# Substitutions in a nanobody against a Flavobacteriales sorting domain protein

A loop tyrosine, set beside strands bearing isoleucine, valine and leucine, marks this site on the secretion system C-terminal sorting domain-containing protein of a Flavobacteriales bacterium.

Target: MDSSEIDLRISPNPANDYINVEVDFKSQPSEIVLISERGYIYFKKDISSIRSSQEFTVDISTVPAGKYLVTVVNGKTYTTPQKLVVVR

Starting nanobody: QVQLQESGGGLVQAGGSLRLSCAASGSTFSILLMGWYRQAPGKEREFVAAIIAESITEYADSVKGRFTISRDNAKNTVYLQMNSLKPEDTAVYYCAVLLVTGLLRFYWGQGTQVTVSS

In silico complex, binder last:
Amino acid sequence: MDSSEIDLRISPNPANDYINVEVDFKSQPSEIVLISERGYIYFKKDISSIRSSQEFTVDISTVPAGKYLVTVVNGKTYTTPQKLVVVR
Amino acid sequence: QVQLQESGGGLVQAGGSLRLSCAASGSTFSILLMGWYRQAPGKEREFVAAIIAESITEYADSVKGRFTISRDNAKNTVYLQMNSLKPEDTAVYYCAVLLVTGLLRFYWGQGTQVTVSS
């Protein structure tokens, strides 16, 4: 099994309509994903155009209030998931 | 592609135990989530339990304390130990995996029937 450790930082937490994301990649990312505690994918966004170490904003206004895990995926790897609370 | 094989379902009396297994075969590297969902007749499919990133476990409130999810990474197999079974646990139980293979996709098993008689 191949996996890479990539730092993923998310703010604010709790969040409302957006999150600021910073991720340090060894290779180009493909997607940022919010997964509910129940394993349902509530949100995916293609971030393949984002350069490494760049902070970027993700609009999550469509994501229901709740507890989520946030991860960034590329190829066959994913970042260690980070907990996020969305408040409405 | 990925194939999921559930096993371990059956008929059991209330208060009894069953252990479900689900083996994933094919391209199984980078499994982000393995989990169990269930659907009773006339109801929507509902979450039961998941293990995420090999260590984070989540359970539906209705099964906490009675069900235990675990994963054997060498065999790419997830287990659901179901204790203290109740008639309301009767459902078809589905294994699901969330794979990272360039795309993030759920794959679902065919389901295994669990029937709990009073």

Numbering is sequential along each chain and follows no antibody scheme. Structures and effects alike come from a model's assessment of the interface, not from measurement. Each step is compared with the parent sequence, the best design up to that point.

## Step 1

F29->I in CDR1 with V100->Y in CDR3 is predicted to be strongly deleterious. F29 has no stable contact, whereas V100 rests against target V73 and K76. Tyrosine may be too large there, but the variant cannot be placed reliably.

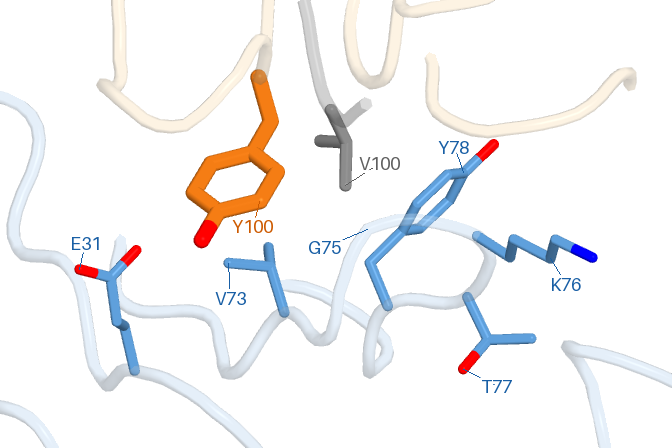
V100->Y near target V73 and K76, with the old side chain gray, the new one orange and the target blue. Each close-up shows one of several predicted models, with close polar atoms joined by dashes; the text goes by what most predictions agree on, which may be fewer bonds.

## Step 2

L103->S and R105->K, both in CDR3, are predicted to be neutral and are not kept. Neither original residue steadily touches the target, and the new serine only grazes target E31, which may explain the tolerance.

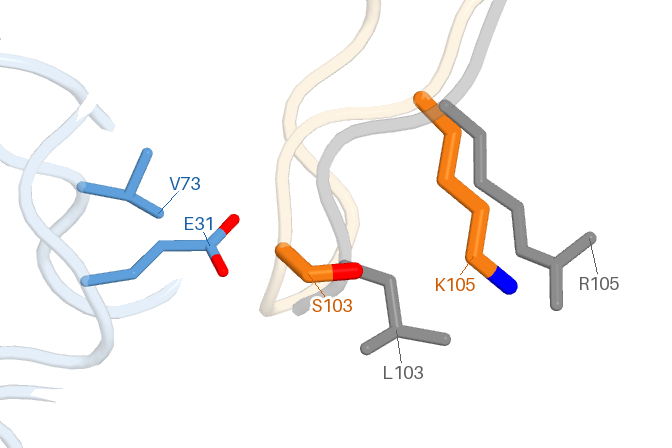
L103->S and R105->K with target E31 and V73.

## Step 3

With S30->M, L32->N and V100->H, the nanobody is far less likely to bind, by the model. In the parent, S30 hydrogen-bonds to the target's K76 backbone and L32 meets its I35 and Y78. No dependable pose remains, perhaps because polar groups replace two hydrophobic contacts.

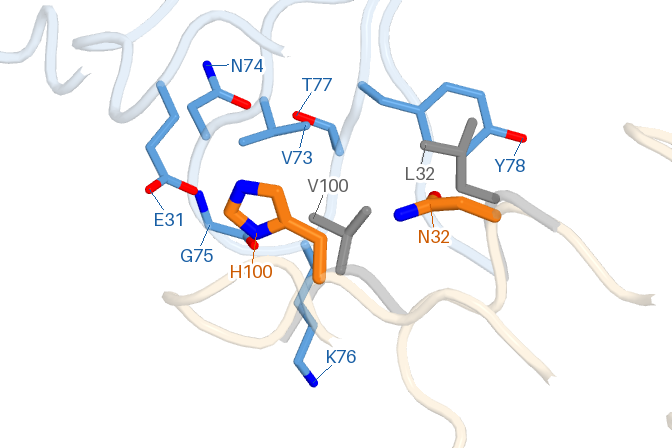
L32->N and V100->H, overlaid on the parent pose, near target V73, K76 and Y78.

## Step 4

I31->W plus L104->F gives a poorer predicted binder. I31 skims target Y78, and L104 lies on target V33 and I41. Aromatic rings may crowd these spots, though the variant's placement is uncertain.

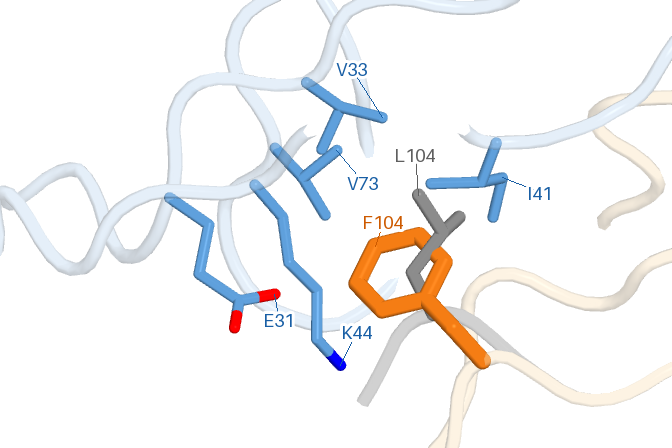
L104->F beside target V33 and I41.

## Step 5

F29->M, L32->Q and E58->L together are predicted to be highly deleterious. Leucine removes an acid close to target E37, which should help, but glutamine puts an amide where L32 meets target I35 and Y78. Without a trustworthy pose, the cause stays open.

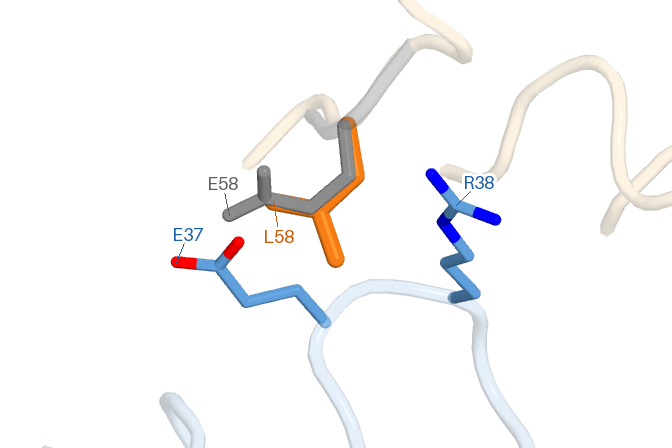
E58->L, superposed on the parent pose, with target E37 and R38.

## Step 6

E58->I with T101->E is predicted to be beneficial, and both enter the parent sequence. In CDR2, I58 still lies against target E37, plausibly without the repulsion between two acids. E101 gives up a faint contact with target G75. Binder L32 gains target T71, while framework Y37 moves its hydrogen bond from the target's R38 backbone to that of G39.

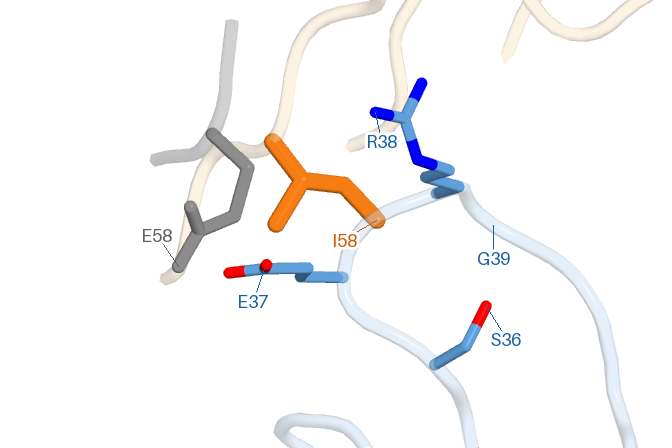
E58->I beside target E37, R38 and G39.

## Step 7

L32->I, I58->V and L103->V make binding less likely, by the model. I32 keeps target Y78 but loses I35 and T71, suggesting that leucine's shape matters as well as its hydrophobicity. V58 still meets target E37, whereas V103 lets go of target E31.

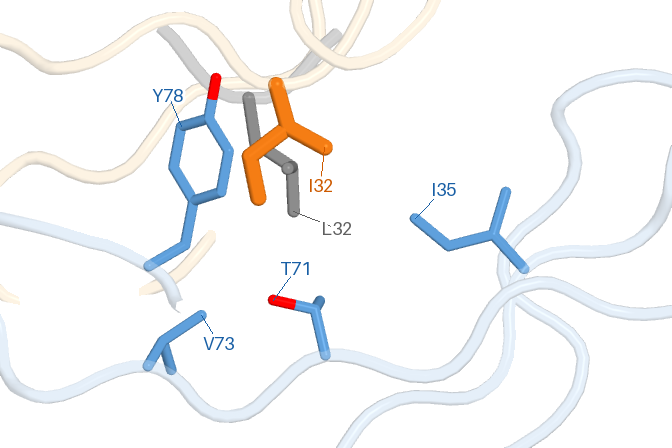
L32->I among target I35, T71 and Y78.

## Step 8

I58->P and G102->A yield a much poorer predicted binder. The parent's G102 backbone hydrogen-bonds to target S30 and G75, and I58 leans on target E37. Both substitutions restrict backbone geometry, and either might explain why no convincing complex emerges.

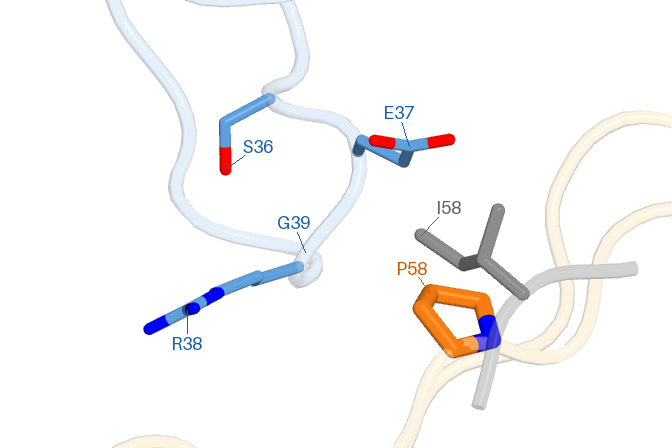
I58->P near target E37 and R38.

## Step 9

The pair L99->P and G102->T is predicted to be neutral, so the parent stands. Neither residue at 99 holds a target contact. T102 loses glycine's hydrogen bonds, but in possible compensation binder F29 reaches target G75 and binder S30 gains a backbone bond to target K76.

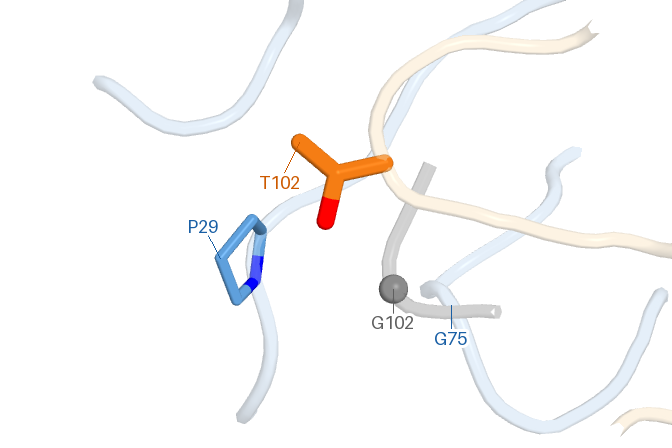
G102->T with target P29 and G75.

## Step 10

I52->V, L103->M and L104->V produce a better predicted binder and are carried forward. V104 stays on target V33 and V73, and its backbone now bonds to target K44 as well as E31, so a shorter side chain may seat the loop better. V52 retains target L69 but loses I35, and M103 only brushes target E31. No single substitution can be credited.

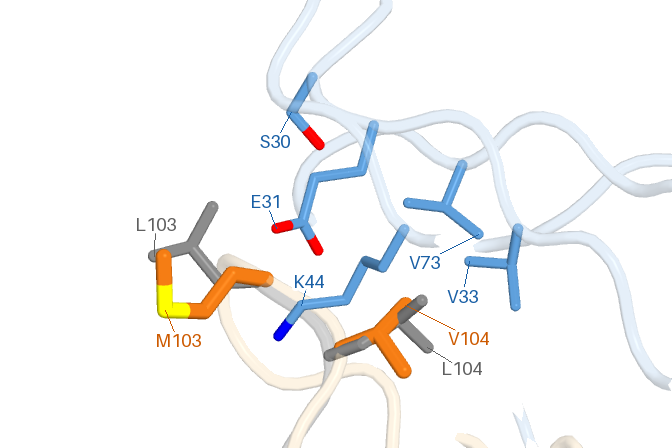
L104->V and L103->M near target E31, V33, K44 and V73.

## Step 11

S30->M, I56->W and V104->Q are predicted to be deleterious. W56 spreads from target P81 onto L69 and K83, but M30 lacks serine's hydrogen bond to target K76. Q104 bonds to target E31 while abandoning V33, V73 and K44. The added packing apparently cannot offset these losses.

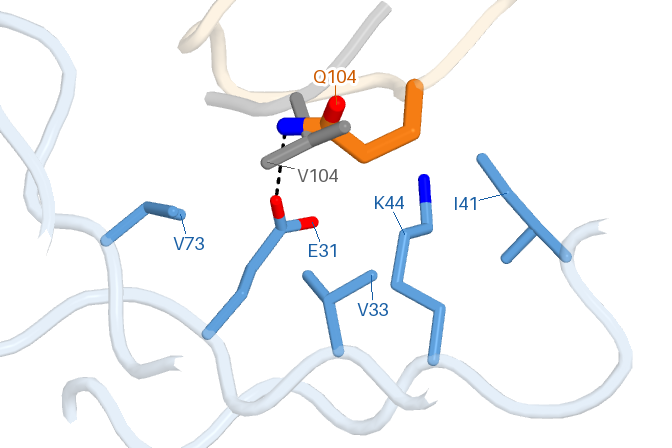
V104->Q with target E31, V33 and V73.

## Step 12

By the model, S30->T with G102->L is less likely to bind. Threonine preserves serine's contacts, while L102 loses the backbone bond to target G75, making it the likelier cause. Binder I31 and L98 also lose their hold on target Y78 and I35, respectively.

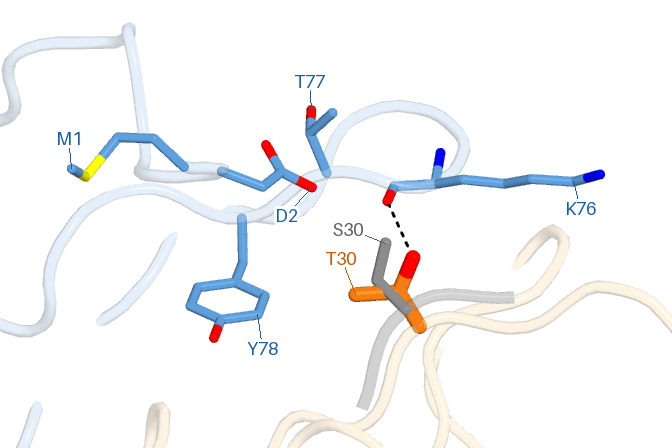
S30->T beside target K76, T77 and Y78.

## Step 13

L32->A and L33->I are predicted to be severely deleterious. Alanine is probably too short to span target I35, T71 and Y78 as L32 does, while L33 has only glancing contacts to lose. The model finds no reliable arrangement for this variant.

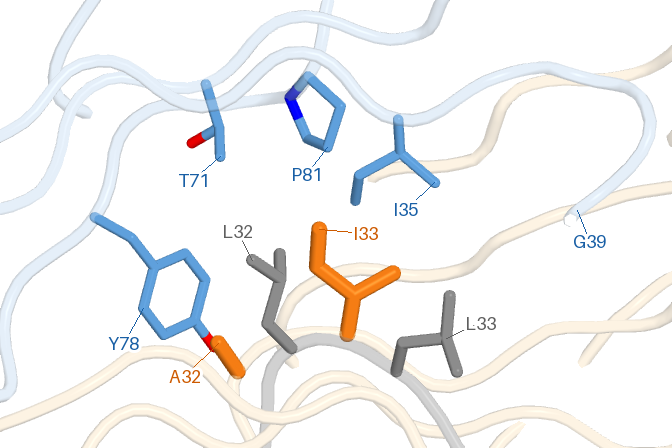
L32->A and L33->I near target I35, T71 and Y78.

## Step 14

V52->L plus I56->Q makes a far poorer predicted binder. L52 extends from target L69 to P81, while Q56 leaves that proline and binder A53 loses both it and target Y78. Extra bulk and polarity may unseat CDR2 from this nonpolar patch.

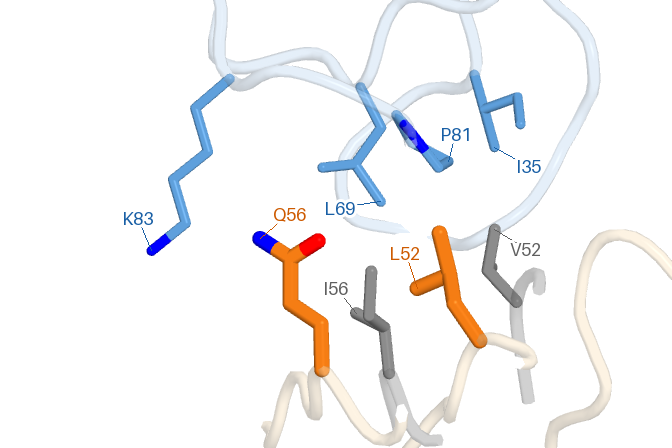
V52->L and I56->Q with target L69, P81 and K83.

## Step 15

G102->Y and V104->F leave the nanobody much less likely to bind, by the model. In the parent, G102 bonds to the target's G75 backbone and V104 fits against its V33 and V73. Two rings may overfill this space, though the resulting pose is too uncertain to tell.

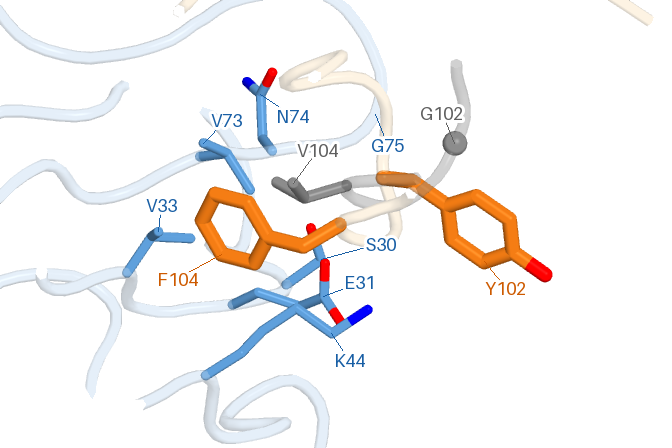
V104->F and G102->Y, laid over the parent pose, near target V33, V73 and G75.

## Step 16

T57->P with V100->A is predicted to be beneficial, and both are kept. Position 57 has no lasting target contact before or after. A100 holds target V73 and adds T77, suggesting that a small residue lets CDR3 settle closer. Binder G102 switches its backbone bond from target G75 to target S30, and the binder's own S30 gains a backbone bond to target K76.

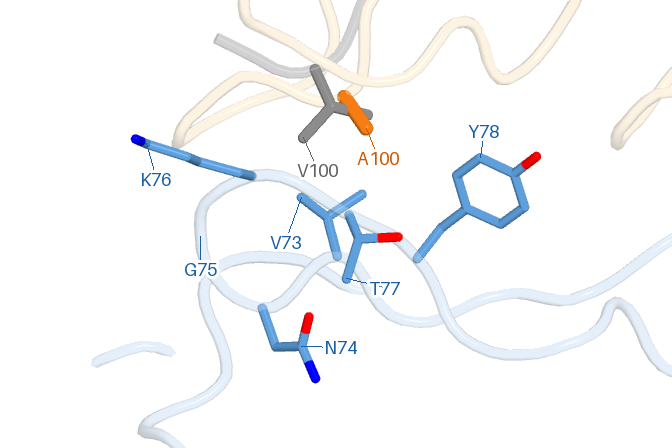
V100->A beside target V73 and T77.

## Step 17

L99->P and G102->T now give a better predicted binder and join the parent sequence. T102 keeps the backbone bond to target S30 and also packs against it. P99 has no steady partner but may stiffen the loop, as binder A100 gains backbone bonds to target G75 and K76. The same pair is neutral in step 9, so its value seems to depend on the substitutions adopted since.

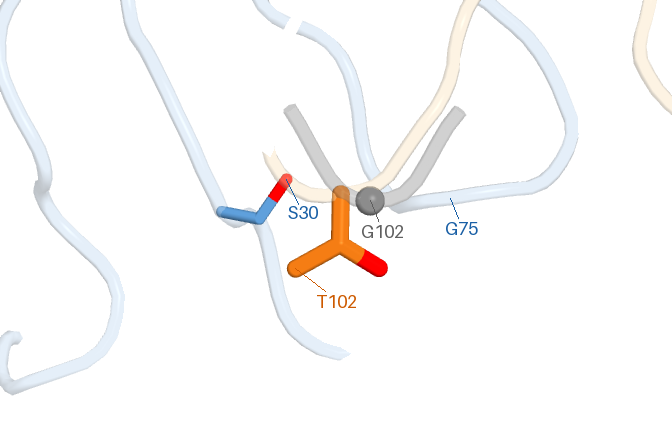
G102->T with target S30 and G75.

## Step 18

S30->Q with L32->Q is predicted to be sharply deleterious. The parent's S30 hydrogen-bonds to target K76 and T77, and L32 covers target I35, T71 and Y78. Glutamine may be too long for the first role and too polar for the second, although no credible pose is available to check.

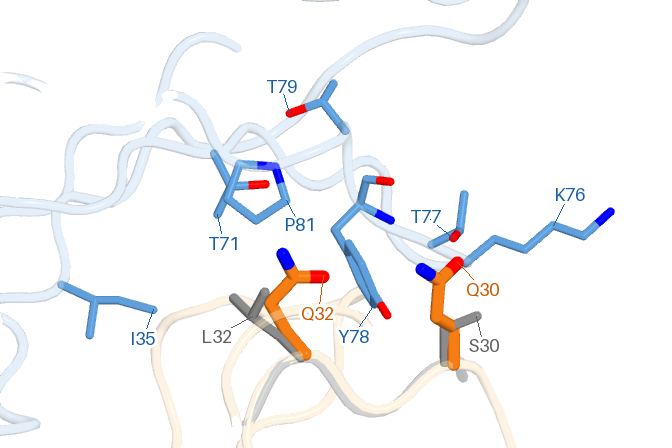
L32->Q and S30->Q, overlaid on the parent pose, near target I35, K76 and Y78.

## Step 19

S30->D and L98->M leave predicted binding about the same and are not adopted. D30 loses one hydrogen bond to target K76 but keeps the backbone pairing and the bond to target T77, so another short polar residue seems acceptable. M98 sits on target I41 as leucine does.

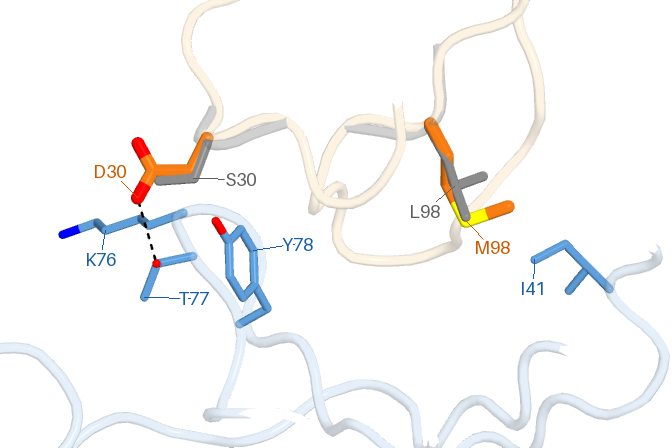
S30->D and L98->M with target I41, K76 and T77.

## What the target asks of a binder

The best design is the one from step 17, a far better predicted binder than the start: QVQLQESGGGLVQAGGSLRLSCAASGSTFSILLMGWYRQAPGKEREFVAAIVAESIPIYADSVKGRFTISRDNAKNTVYLQMNSLKPEDTAVYYCAVLPAETMVRFYWGQGTQVTVSS

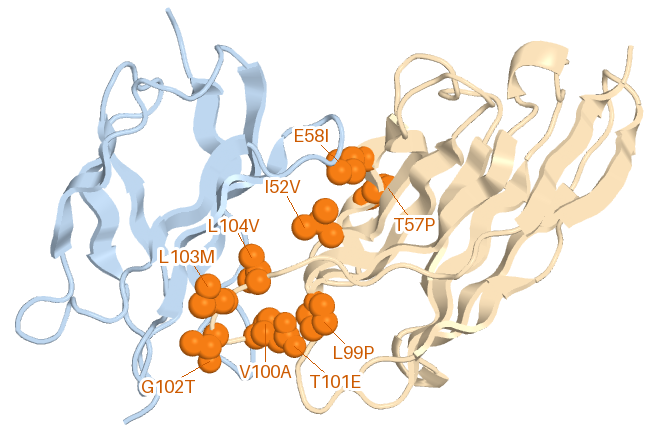
The final complex, with the target pale blue, the binder pale orange and side chains that differ from the start as orange spheres.

The predictions favor aliphatic side chains over the target's strands, bordered by backbone hydrogen bonds. Since substitutions come in groups, each positional preference is an inference. In CDR1, they favor leucine at 32 against target I35, T71 and Y78, and a short polar residue at 30 for target K76 and T77. In CDR2, V52, A53 and I56 cover target L69 and P81, and uncharged I58 suits target E37. Framework Y37 and F47 hold the target's R38–G39 loop.

In CDR3, the predictions favor alanine at 100, between P99 and E101 and with T102 nearby, pairing its backbone with target G75 and K76. Valine at 104 suits target V33 and V73, while L98 and F106 cover target I41. They disfavor polar, shortened or beta-branched residues at 32, rings at 100 and 104, bulk at 102, glutamine on the nonpolar patches, and an acid facing target E37.